Mutations in a minibinder against Staphylococcus epidermidis phosphoribosylglycinamide formyltransferase

The starting design is a 68-residue minibinder that lays an N-terminal loop and two helices against phosphoribosylglycinamide formyltransferase, an enzyme of purine biosynthesis. All structures are predicted, and the binding outcomes are computed from them rather than measured.

Target sequence: MTNIAIFASGSGSNFENIVKHIQTGQLSGINVTALYTDNEGVPCIDRAKNLNIPIHINKPKDFSSKSLYEQHLLKLLSSEEVQWIVLAGYMRLVGQDLLQAYEGRILNIHPSLLPKFKGLDAIGQALESGDTVTGSTVHYVDSGMDTGEIIEQQQCDIKPDDTKEQLEDRVKHLEYELYPRVIAKIIK

Starting design: MERKLYFKNEEQFDEFVELFLKDVGWFLKNYERAKSKGELEKKKQELEGQIFFLNDQLEEIILWLESQ

Predicted complex (target, then binder):
């Protein structure tokens, strides 16, 4: 049984999907100790409550430095014997305290075929690019934005009349297959 | 208490700065005024979130520059 923490800042749709894969037996040997979020009043909190997953809400503004914030997170992670951090829509930059403590054990998912369309609004960038395909990438987290070693990618079509919402939804649905598959492969 | 520098080299630092500036440009391009008094609290929360996001990145940029 491997303990993981899932970090999310907003919607929490990938968090919910991962937990549902675990609870239905589609993803075995994984225990989600808690949802870690940096915001109050966001949908990922409601999803965690509905799924009976413990919740840690820790707002960075309540700490005098990023290091003190991350040291607090590390105390919680250690007390729960968390072995892996799984980022699922976490909008904070992962700093040096987490990177050092969890080197090689932090996963992220980004809604593009990295290295294309790093940064914000990867869906919008893909729509404006003229490309006919995009996708999602699961990668290890290191320093930088969207720069860690790629583990697996999965592509989908960009259709000529796609709205941003339509493409975002299509990418989100492929992530629901991709992320649990990578977790099962890497986290054992 | 010495830690690894956040960036491995100057090339990684330069790419990060470029992405930081692109994200700032995205926020500017997509800024929309609150359309009613009822939307002011939502707008405040959006701007606070954007500031927090950018500050995370800026802090690492400044720390690296000061370490050189």
């Amino acid at each position: 049984m491997t303990n993981i923490a899932i970090f999310a800042s907003g919607s929490g749709s990938n968090f919910e999907n991962i937990v549902k894969h675990i609870q239905t037996g589609q993803l075995s040997g994984i225990n989600v100790t808690a949802l870690y979020t940096d915001n109050e009043g966001v949908p990922c909190i409601d999803r965690a409550k509905n799924l009976n997953i413990p919740i840690h809400i820790n707002k960075p503004k309540d700490f005098s430095s990023k290091s003190l914030y991350e040291q607090h997170l590390l105390k919680l992670l250690s007390s729960e014997e968390v072995q892996w951090i799984v980022l699922a829509g976490y909008m904070r930059l992962v700093g040096q305290d987490l990177l050092q403590a969890y080197e090689g054990r932090i996963l992220n998912i980004h809604p593009s075929l990295l290295p294309k369309f790093k940064g914000l609004d990867a869906i919008g960038q893909a729509l404006e690019s003229g490309d006919t395909v995009t996708g999602s990438t699961v990668h290890y987290v290191d320093s930088g934005m969207d720069t860690g070693e790629i583990i697996e990618q999965q592509q989908c079509d960009i259709k000529p009349d796609d709205t941003k919402e339509q493409l975002e939804d299509r990418v989100k649905h492929l992530e629901y297959e991709l992320y649990p598959r990578v977790i099962a492969k890497i986290i054992k | 208490m010495e830690r690894k520098l956040y960036f491995k080299n100057e090339e990684q630092f330069d790419e990060f700065v470029e992405l930081f500036l692109k994200d700032v440009g995205w926020f500017l391009k997509n800024y929309e005024r609150a359309k009613s008094k009822g939307e002011l609290e939502k707008k405040k929360q959006e701007l606070e979130g954007q500031i927090f996001f950018l500050n995370d990145q800026l802090e690492e940029i400044i720390l690296w520059l000061e370490s050189q």

In the binder's loop, Tyr6 sits among target Leu93, Gln96, Leu99, Ser143 and Gly144. Helix 1 runs past target Met145, Lys118 and Leu120 to Glu128. From helix 2, Phe53 covers target Met91 and Leu120, while Asp56 forms salt bridges with target Lys66 and Arg92. All mutations below are in the binder.

(1) The first mutant combines Arg3Leu, Leu19Asp and Asp23Tyr. Arg3 grazes target Gln96 and Gln100, Leu19 rests on target Lys118 and Met145, and Asp23 hydrogen-bonds to the target Leu120 backbone. The predicted outcome is a far looser binder than the starting design. No reliable pose emerges, so any explanation is tentative: a charge beside target Met145 and a bulky ring at position 23 may both fit poorly.

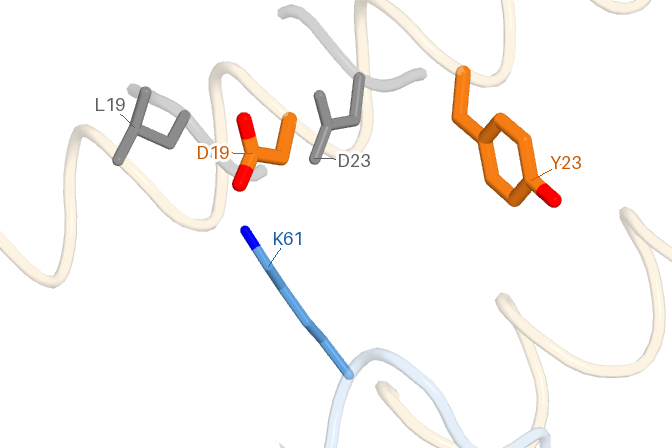
Leu19Asp and Asp23Tyr, with the old binder overlaid on the new pose, old side chains in gray, new ones in orange and target Lys61 in blue. Each close-up shows one of several predicted models, with close polar atoms joined by dashes; a bond that most other predictions lack is treated as absent in the text.

(2) Glu10Lys, Leu19Gln and Asp23Asn are also made in the starting design. Glu10 has no lasting contact, while Leu19 and Asp23 lie along target Lys118, Met145 and Leu120. The interaction is predicted to benefit greatly, and all three mutations are carried forward. Gln19 keeps leucine's packing and adds a hydrogen bond to the target Lys118 backbone, Asn23 retains aspartate's contacts, and Lys10 stays free. Glutamine plausibly helps by offering both a packing surface and a neutral amide, although its effect is not isolated.

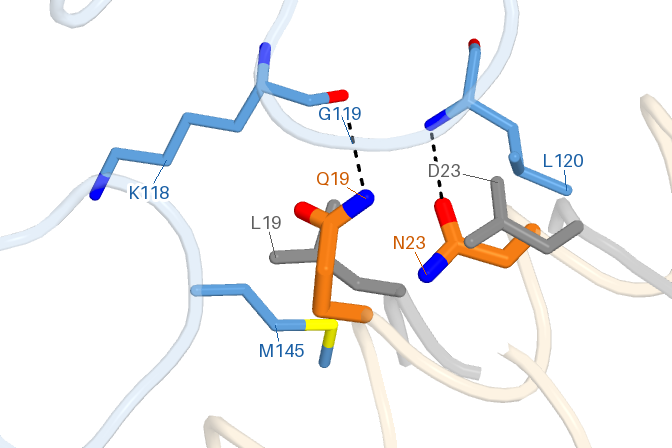
Leu19Gln and Asp23Asn with target Lys118, Gly119, Leu120 and Met145.

(3) Arg3Ser, Gln45Val and Gln50Trp replace the peripheral arginine and two glutamines that touch target Val42 and Leu120, respectively. The modelled complex is about as tight as with the best design so far, and the mutations are dropped. Trp50 spreads over target Met91, Leu120 and Asp121, but Val45 scarcely reaches target Val42 and Ser3 has no stable partner. Gains and losses may cancel.

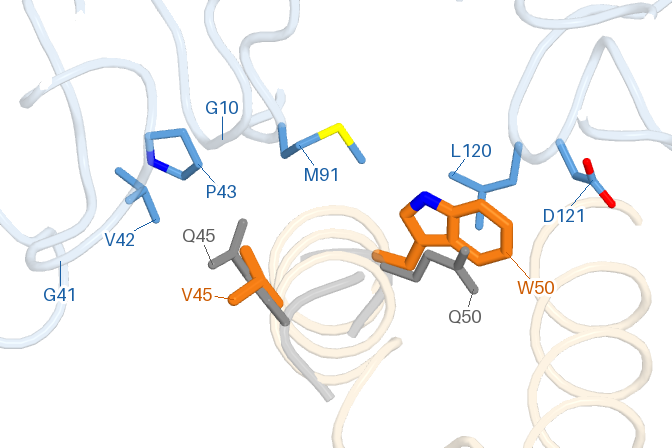
Gln50Trp and Gln45Val with target Val42, Met91, Leu120 and Asp121.

(4) This mutant carries Trp26Lys, Phe27Ile and Gln57Val. Trp26 lies across target Asp121, Gly124, Gln125 and Glu128, Phe27 brushes target Leu120, and Gln57 meets target Met145. The mutant is predicted to bind far worse than the best design so far. Lys26 pairs with target Glu128, Ile27 contacts target Leu120, and Val57 shifts to target Leu93. The new salt bridge apparently cannot offset reduced coverage at position 26 and the loss of binder Gln19's hydrogen bond.

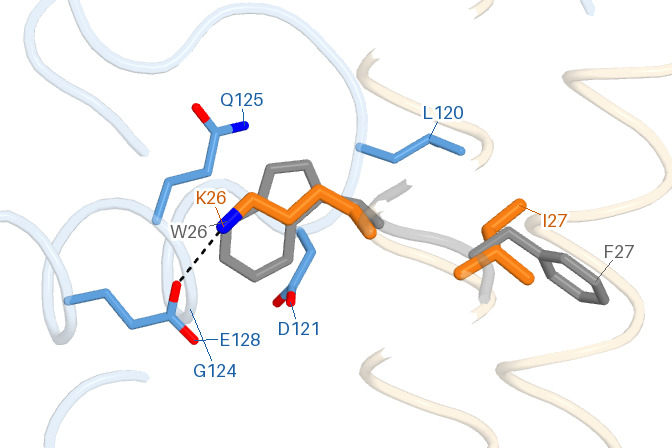
Trp26Lys and Phe27Ile with target Leu120, Asp121, Gln125 and Glu128.

(5) Tyr6Trp, Trp26Arg and Gln57Met come next. Tyr6 hydrogen-bonds to target Ser143 and Gly144, Trp26 covers the patch around target Gln125, and Gln57 touches target Met145. After these mutations, the binder is expected to show a slight loss in affinity. Trp6 packs broadly but makes neither hydrogen bond, Arg26 forms salt bridges with target Asp121 and Glu128, and Met57 stays on target Met145. The charge pairs may partly compensate for the bonds lost in the loop.

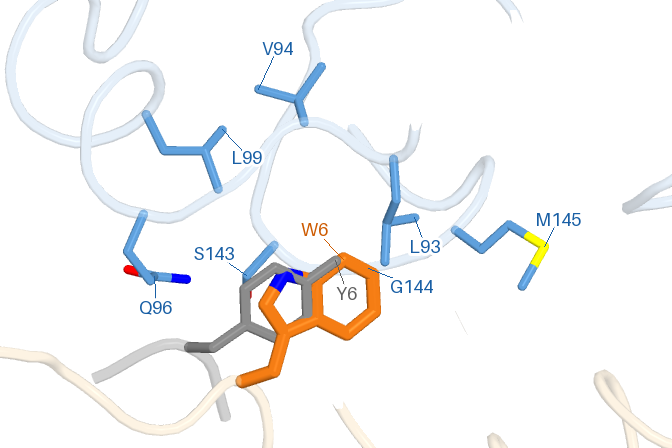
Tyr6Trp with target Leu93, Gln96, Ser143, Gly144 and Met145.

(6) Lys4Asn, Gln19Asp and Trp26Asn alter a light contact with target Gln96 and Gln100, the bond to the target Lys118 backbone, and the ring over target Gln125. The computed outcome is a looser binder than the best design so far. Asn4 bonds to target Gln100 and Asn26 to the target Leu120 backbone, while Asp19 trades its hydrogen bond for a salt bridge with target Lys118. Both mutants bearing Asp19 fare poorly, suggesting that this site prefers a longer, neutral side chain.

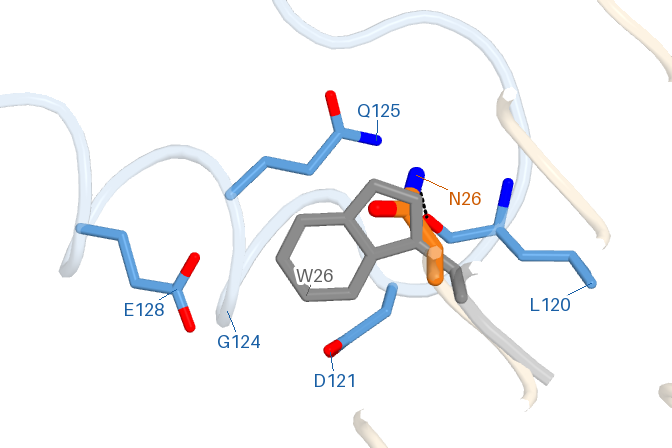
Trp26Asn with target Leu120, Asp121, Gln125 and Glu128.

(7) Lys4Pro, Trp26Ile and Gly49Asn change the same lysine and tryptophan, along with a glycine that just reaches target Met91. The predicted interaction benefits slightly, and all three are kept. The Pro4 backbone bonds to target Gln96, and Ile26 sits against target Leu120 and Gln125. Asn49 packs against target Met91 and hydrogen-bonds to target Asn39 and the Ser9 backbone. Filling the space beside glycine with an amide may supply the gain, but the other two mutations could contribute.

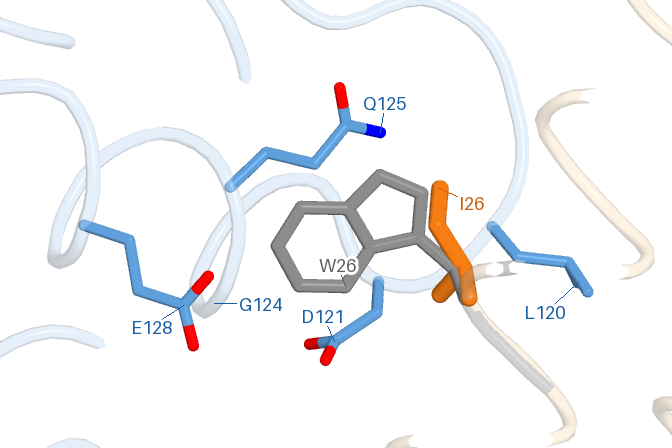
Trp26Ile with target Leu120, Asp121, Gln125 and Glu128.

(8) Asn23Thr, Gln45Ile and Gln57Leu remove three amides. Asn23 bonds to the target Leu120 backbone, Gln45 touches target Asn39 and Val42, and Gln57 touches target Met145. The mutant is predicted to bind worse than the best design so far. Thr23 keeps only its packing, Ile45 loses steady contact, and Leu57 adds target Leu93. Binder Gln19 also loses its hydrogen bond, so poorer anchoring of helix 1 is a likely cause.

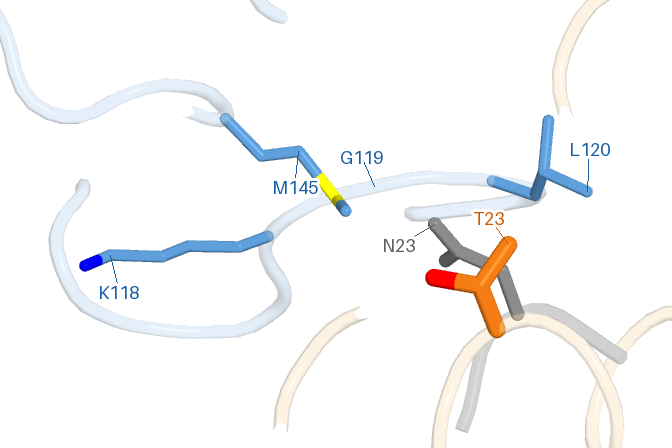
Asn23Thr with target Lys118, Gly119, Leu120 and Met145.

(9) Glu2Asn, Asn23Asp and Phe52Gly affect a free loop residue, the partner of target Leu120, and a ring lying on target Arg92. The modelled complex is essentially no different in strength, so the best design so far stands. Asp23 preserves the bond to the target backbone, and Gly52 hardly meets target Arg92. Position 23 seems to need that hydrogen bond more than a particular charge.

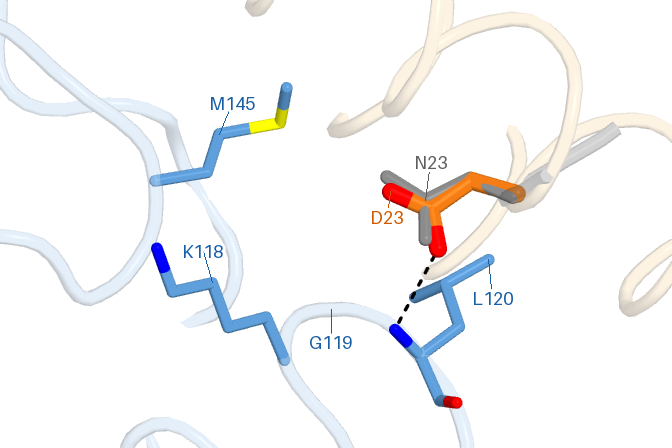
Asn23Asp with target Lys118, Gly119, Leu120 and Met145.

(10) Met1Gln, Glu2Asn and Leu5Met all fall in the loop. Of the old residues, only Leu5 reaches the target, lightly at Gln96. After these mutations, the binder is expected to show a slight gain in affinity, and it becomes the best design so far. Gln1 and Asn2 remain free, and Met5 merely skims target Gln96. The contacts do not explain the gain.

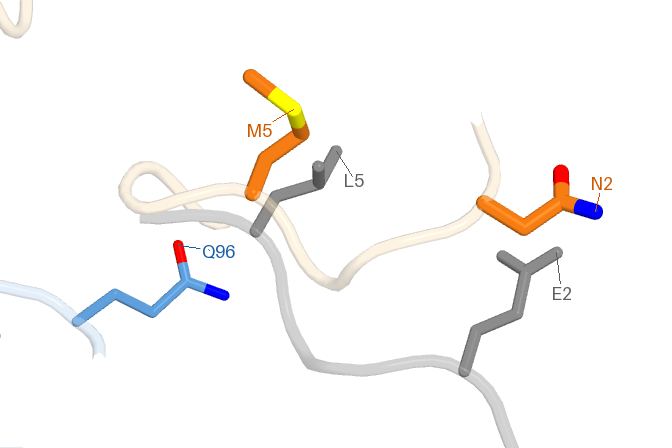
Leu5Met and Glu2Asn with target Gln96.

(11) Asn23Asp, Gln45Ile and Gln57Met replace residues touching target Leu120, Val42 and Met145, respectively. The predicted outcome is a binder on par with the best design so far, and none is retained. Each new side chain keeps its predecessor's partner, and Asp23 again bonds to the target backbone, which probably accounts for the tolerance.

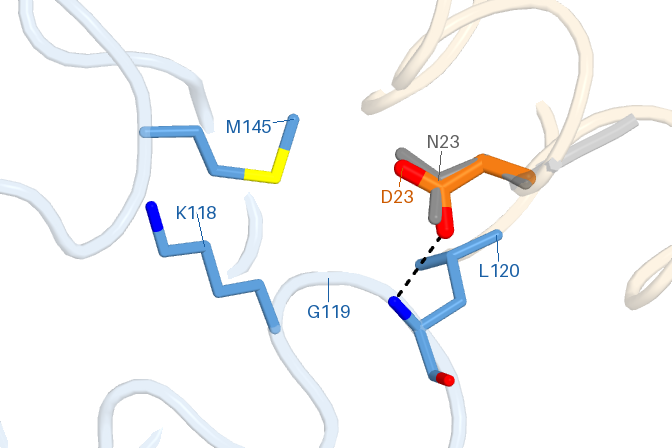
Asn23Asp shown with target Lys118, Gly119, Leu120 and Met145.

(12) Gln45Ile, Phe52Gly and Phe53His lie in helix 2. Gln45 contacts target Val42, Phe52 contacts target Arg92, and Phe53 nestles among target Met91, Leu93, Leu120 and Met145. The computed interaction suffers slightly. His53 bonds to the target Met91 backbone while keeping the other three partners, and the Gly52 backbone bonds to target Arg92. Binder Phe16 loses target Gly144 and Met145, so diminished packing may outweigh the new bonds.

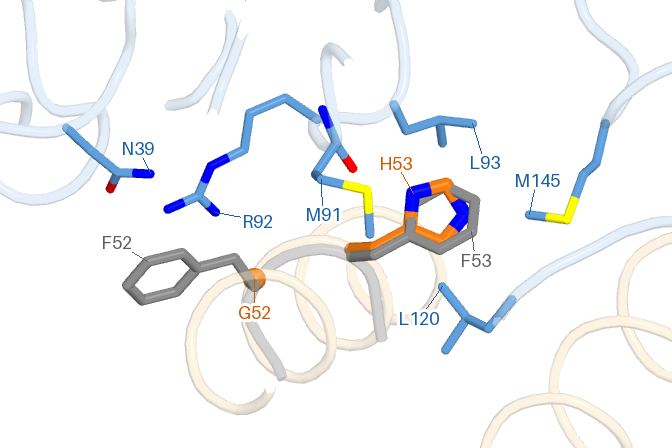
Phe53His and Phe52Gly with target Met91, Arg92, Leu93, Leu120 and Met145.

(13) Arg3Ile and Met5Phe accompany Phe52Gly. Arg3 lightly touches target Ser67 and Asp97, Met5 skims target Gln96, and Phe52 lies on target Arg92. The complex is predicted to be far looser than with the best design so far. Ile3 settles against target Gln96 and Gln100, Phe5 and Gly52 make only marginal contact, and binder Tyr6 and Gln12 lose their original hydrogen bonds, though Tyr6 finds the target Ser143 backbone. Because Phe52Gly is tolerated in mutant 9, the hydrophobic loop residues are the likelier cause, perhaps by repositioning the loop.

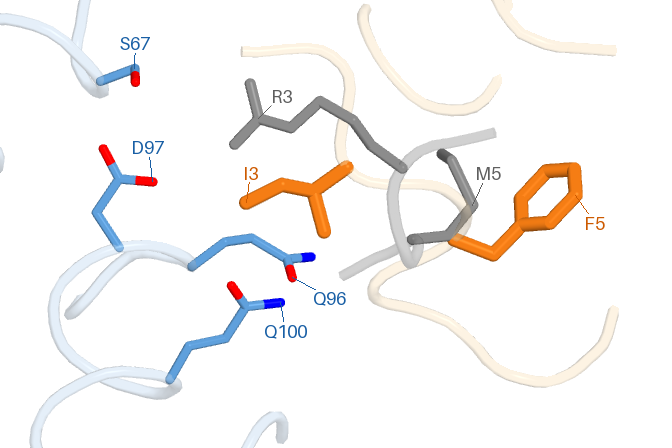
Arg3Ile and Met5Phe with target Ser67, Gln96, Asp97 and Gln100.

(14) Tyr6Trp is combined with Phe52Gly and Gln57Met. Tyr6 rests on target Leu93 and Leu99 and bonds to target Ser143 and Gly144, while the other two touch target Arg92 and Met145. The mutant is modelled to bind worse. Trp6 bonds to the target Val94 backbone instead, Gly52 bonds to target Arg92, and Met57 adds target Leu93. Binder Gln12 and Phe16 both lose contacts, suggesting that the larger ring unsettles its neighbors.

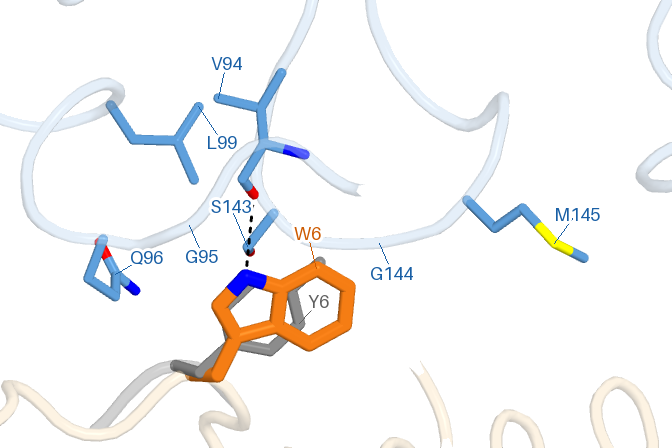
Tyr6Trp with target Val94, Gly95, Gln96, Ser143 and Gly144.

(15) Gln45Ile, Gln50Met and Phe53His change the contacts with target Val42, Leu120 and the nonpolar cluster around Met91. After these mutations, the binder is expected to show parity in affinity with the best design so far, which is kept. Ile45 and Met50 hold the same partners, and His53 again bonds to the target Met91 backbone. That bond may compensate for its lost packing against target Met145.

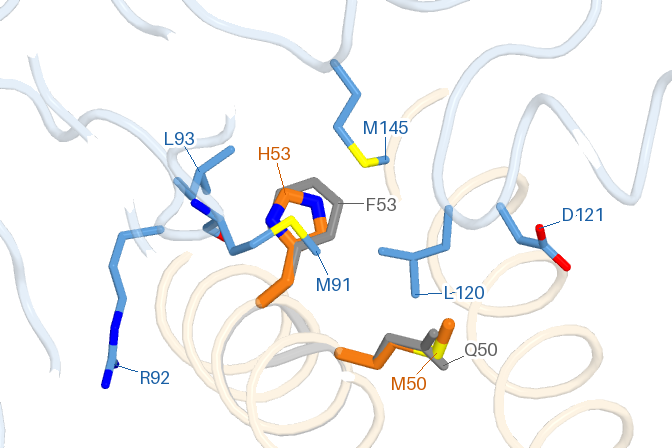
Phe53His and Gln50Met with target Met91, Leu93, Leu120 and Met145.

(16) Tyr6Trp, Phe16Tyr and Gln57Ile converge on one surface. Tyr6 bonds to target Ser143 and Gly144, Phe16 covers target Leu93, Gly144 and Met145, and Gln57 shares that methionine. The predicted outcome is a far looser binder. Trp6 makes only glancing contact, Tyr16 and Ile57 touch just target Met145, and binder Gln12 and Gln19 lose their hydrogen bonds. Enlarging two neighboring rings plausibly crowds the site and displaces the binder.

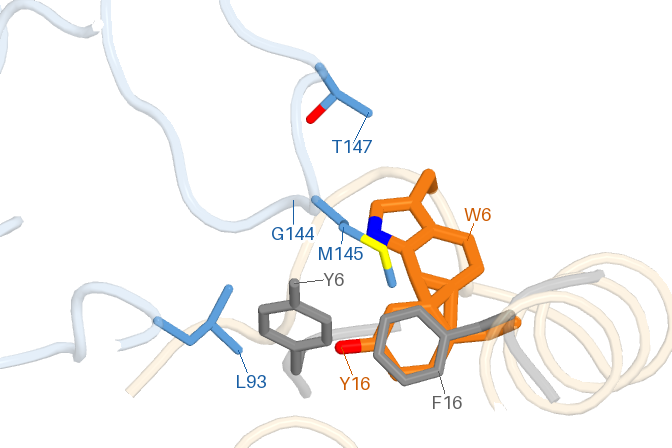
Tyr6Trp and Phe16Tyr with target Leu93, Gly144, Met145 and Thr147, the old binder overlaid on the new pose.

The best design overall is mutant 10, which is predicted to bind far better than the starting design and has a confidently modelled interface. It carries Met1Gln, Glu2Asn, Lys4Pro, Leu5Met, Glu10Lys, Leu19Gln, Asp23Asn, Trp26Ile and Gly49Asn.

Final design: QNRPMYFKNKEQFDEFVEQFLKNVGIFLKNYERAKSKGELEKKKQELENQIFFLNDQLEEIILWLESQ

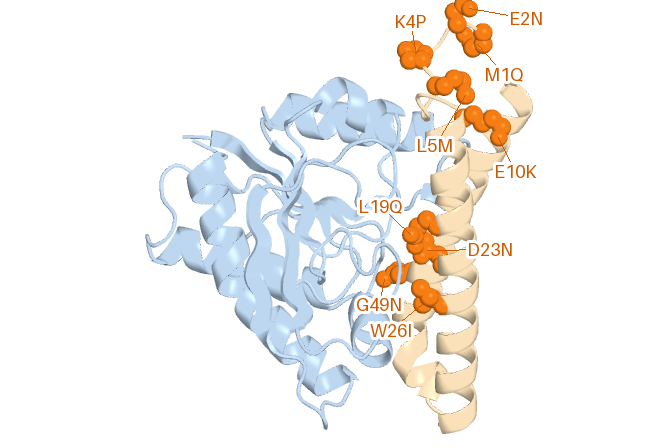
The final complex, with the target in pale blue, the binder in pale orange and side chains that differ from the start as orange spheres.

The predictions favor a binder that covers target Met91, Leu93, Leu120 and Met145 while hydrogen-bonding to the exposed backbone around them. On the binder, this means Tyr6 and Phe16 as the aromatic core, phenylalanine or possibly histidine at 53, glutamine at 19, and asparagine or aspartate at 23. A nonpolar residue suits position 26, where isoleucine is favored in combination with Pro4 and Asn49. Binder Asp56 pairs with target Lys66 and Arg92, and binder Lys29 and Arg33 with target Glu128, although no mutant tests these pairs. Binder positions 45 and 50 appear permissive, and 57 accepts unbranched glutamine or methionine.

The predictions disfavor tryptophan at 6, especially with tyrosine at 16, as well as aspartate at 19, threonine or tyrosine at 23, charged or small polar residues at 26, branched side chains at 57, and Ile3 together with Phe5. Each of these judgments rests on combined mutations. Across them, a new salt bridge or extra packing does not appear to repay the loss of established hydrogen bonds to the target backbone.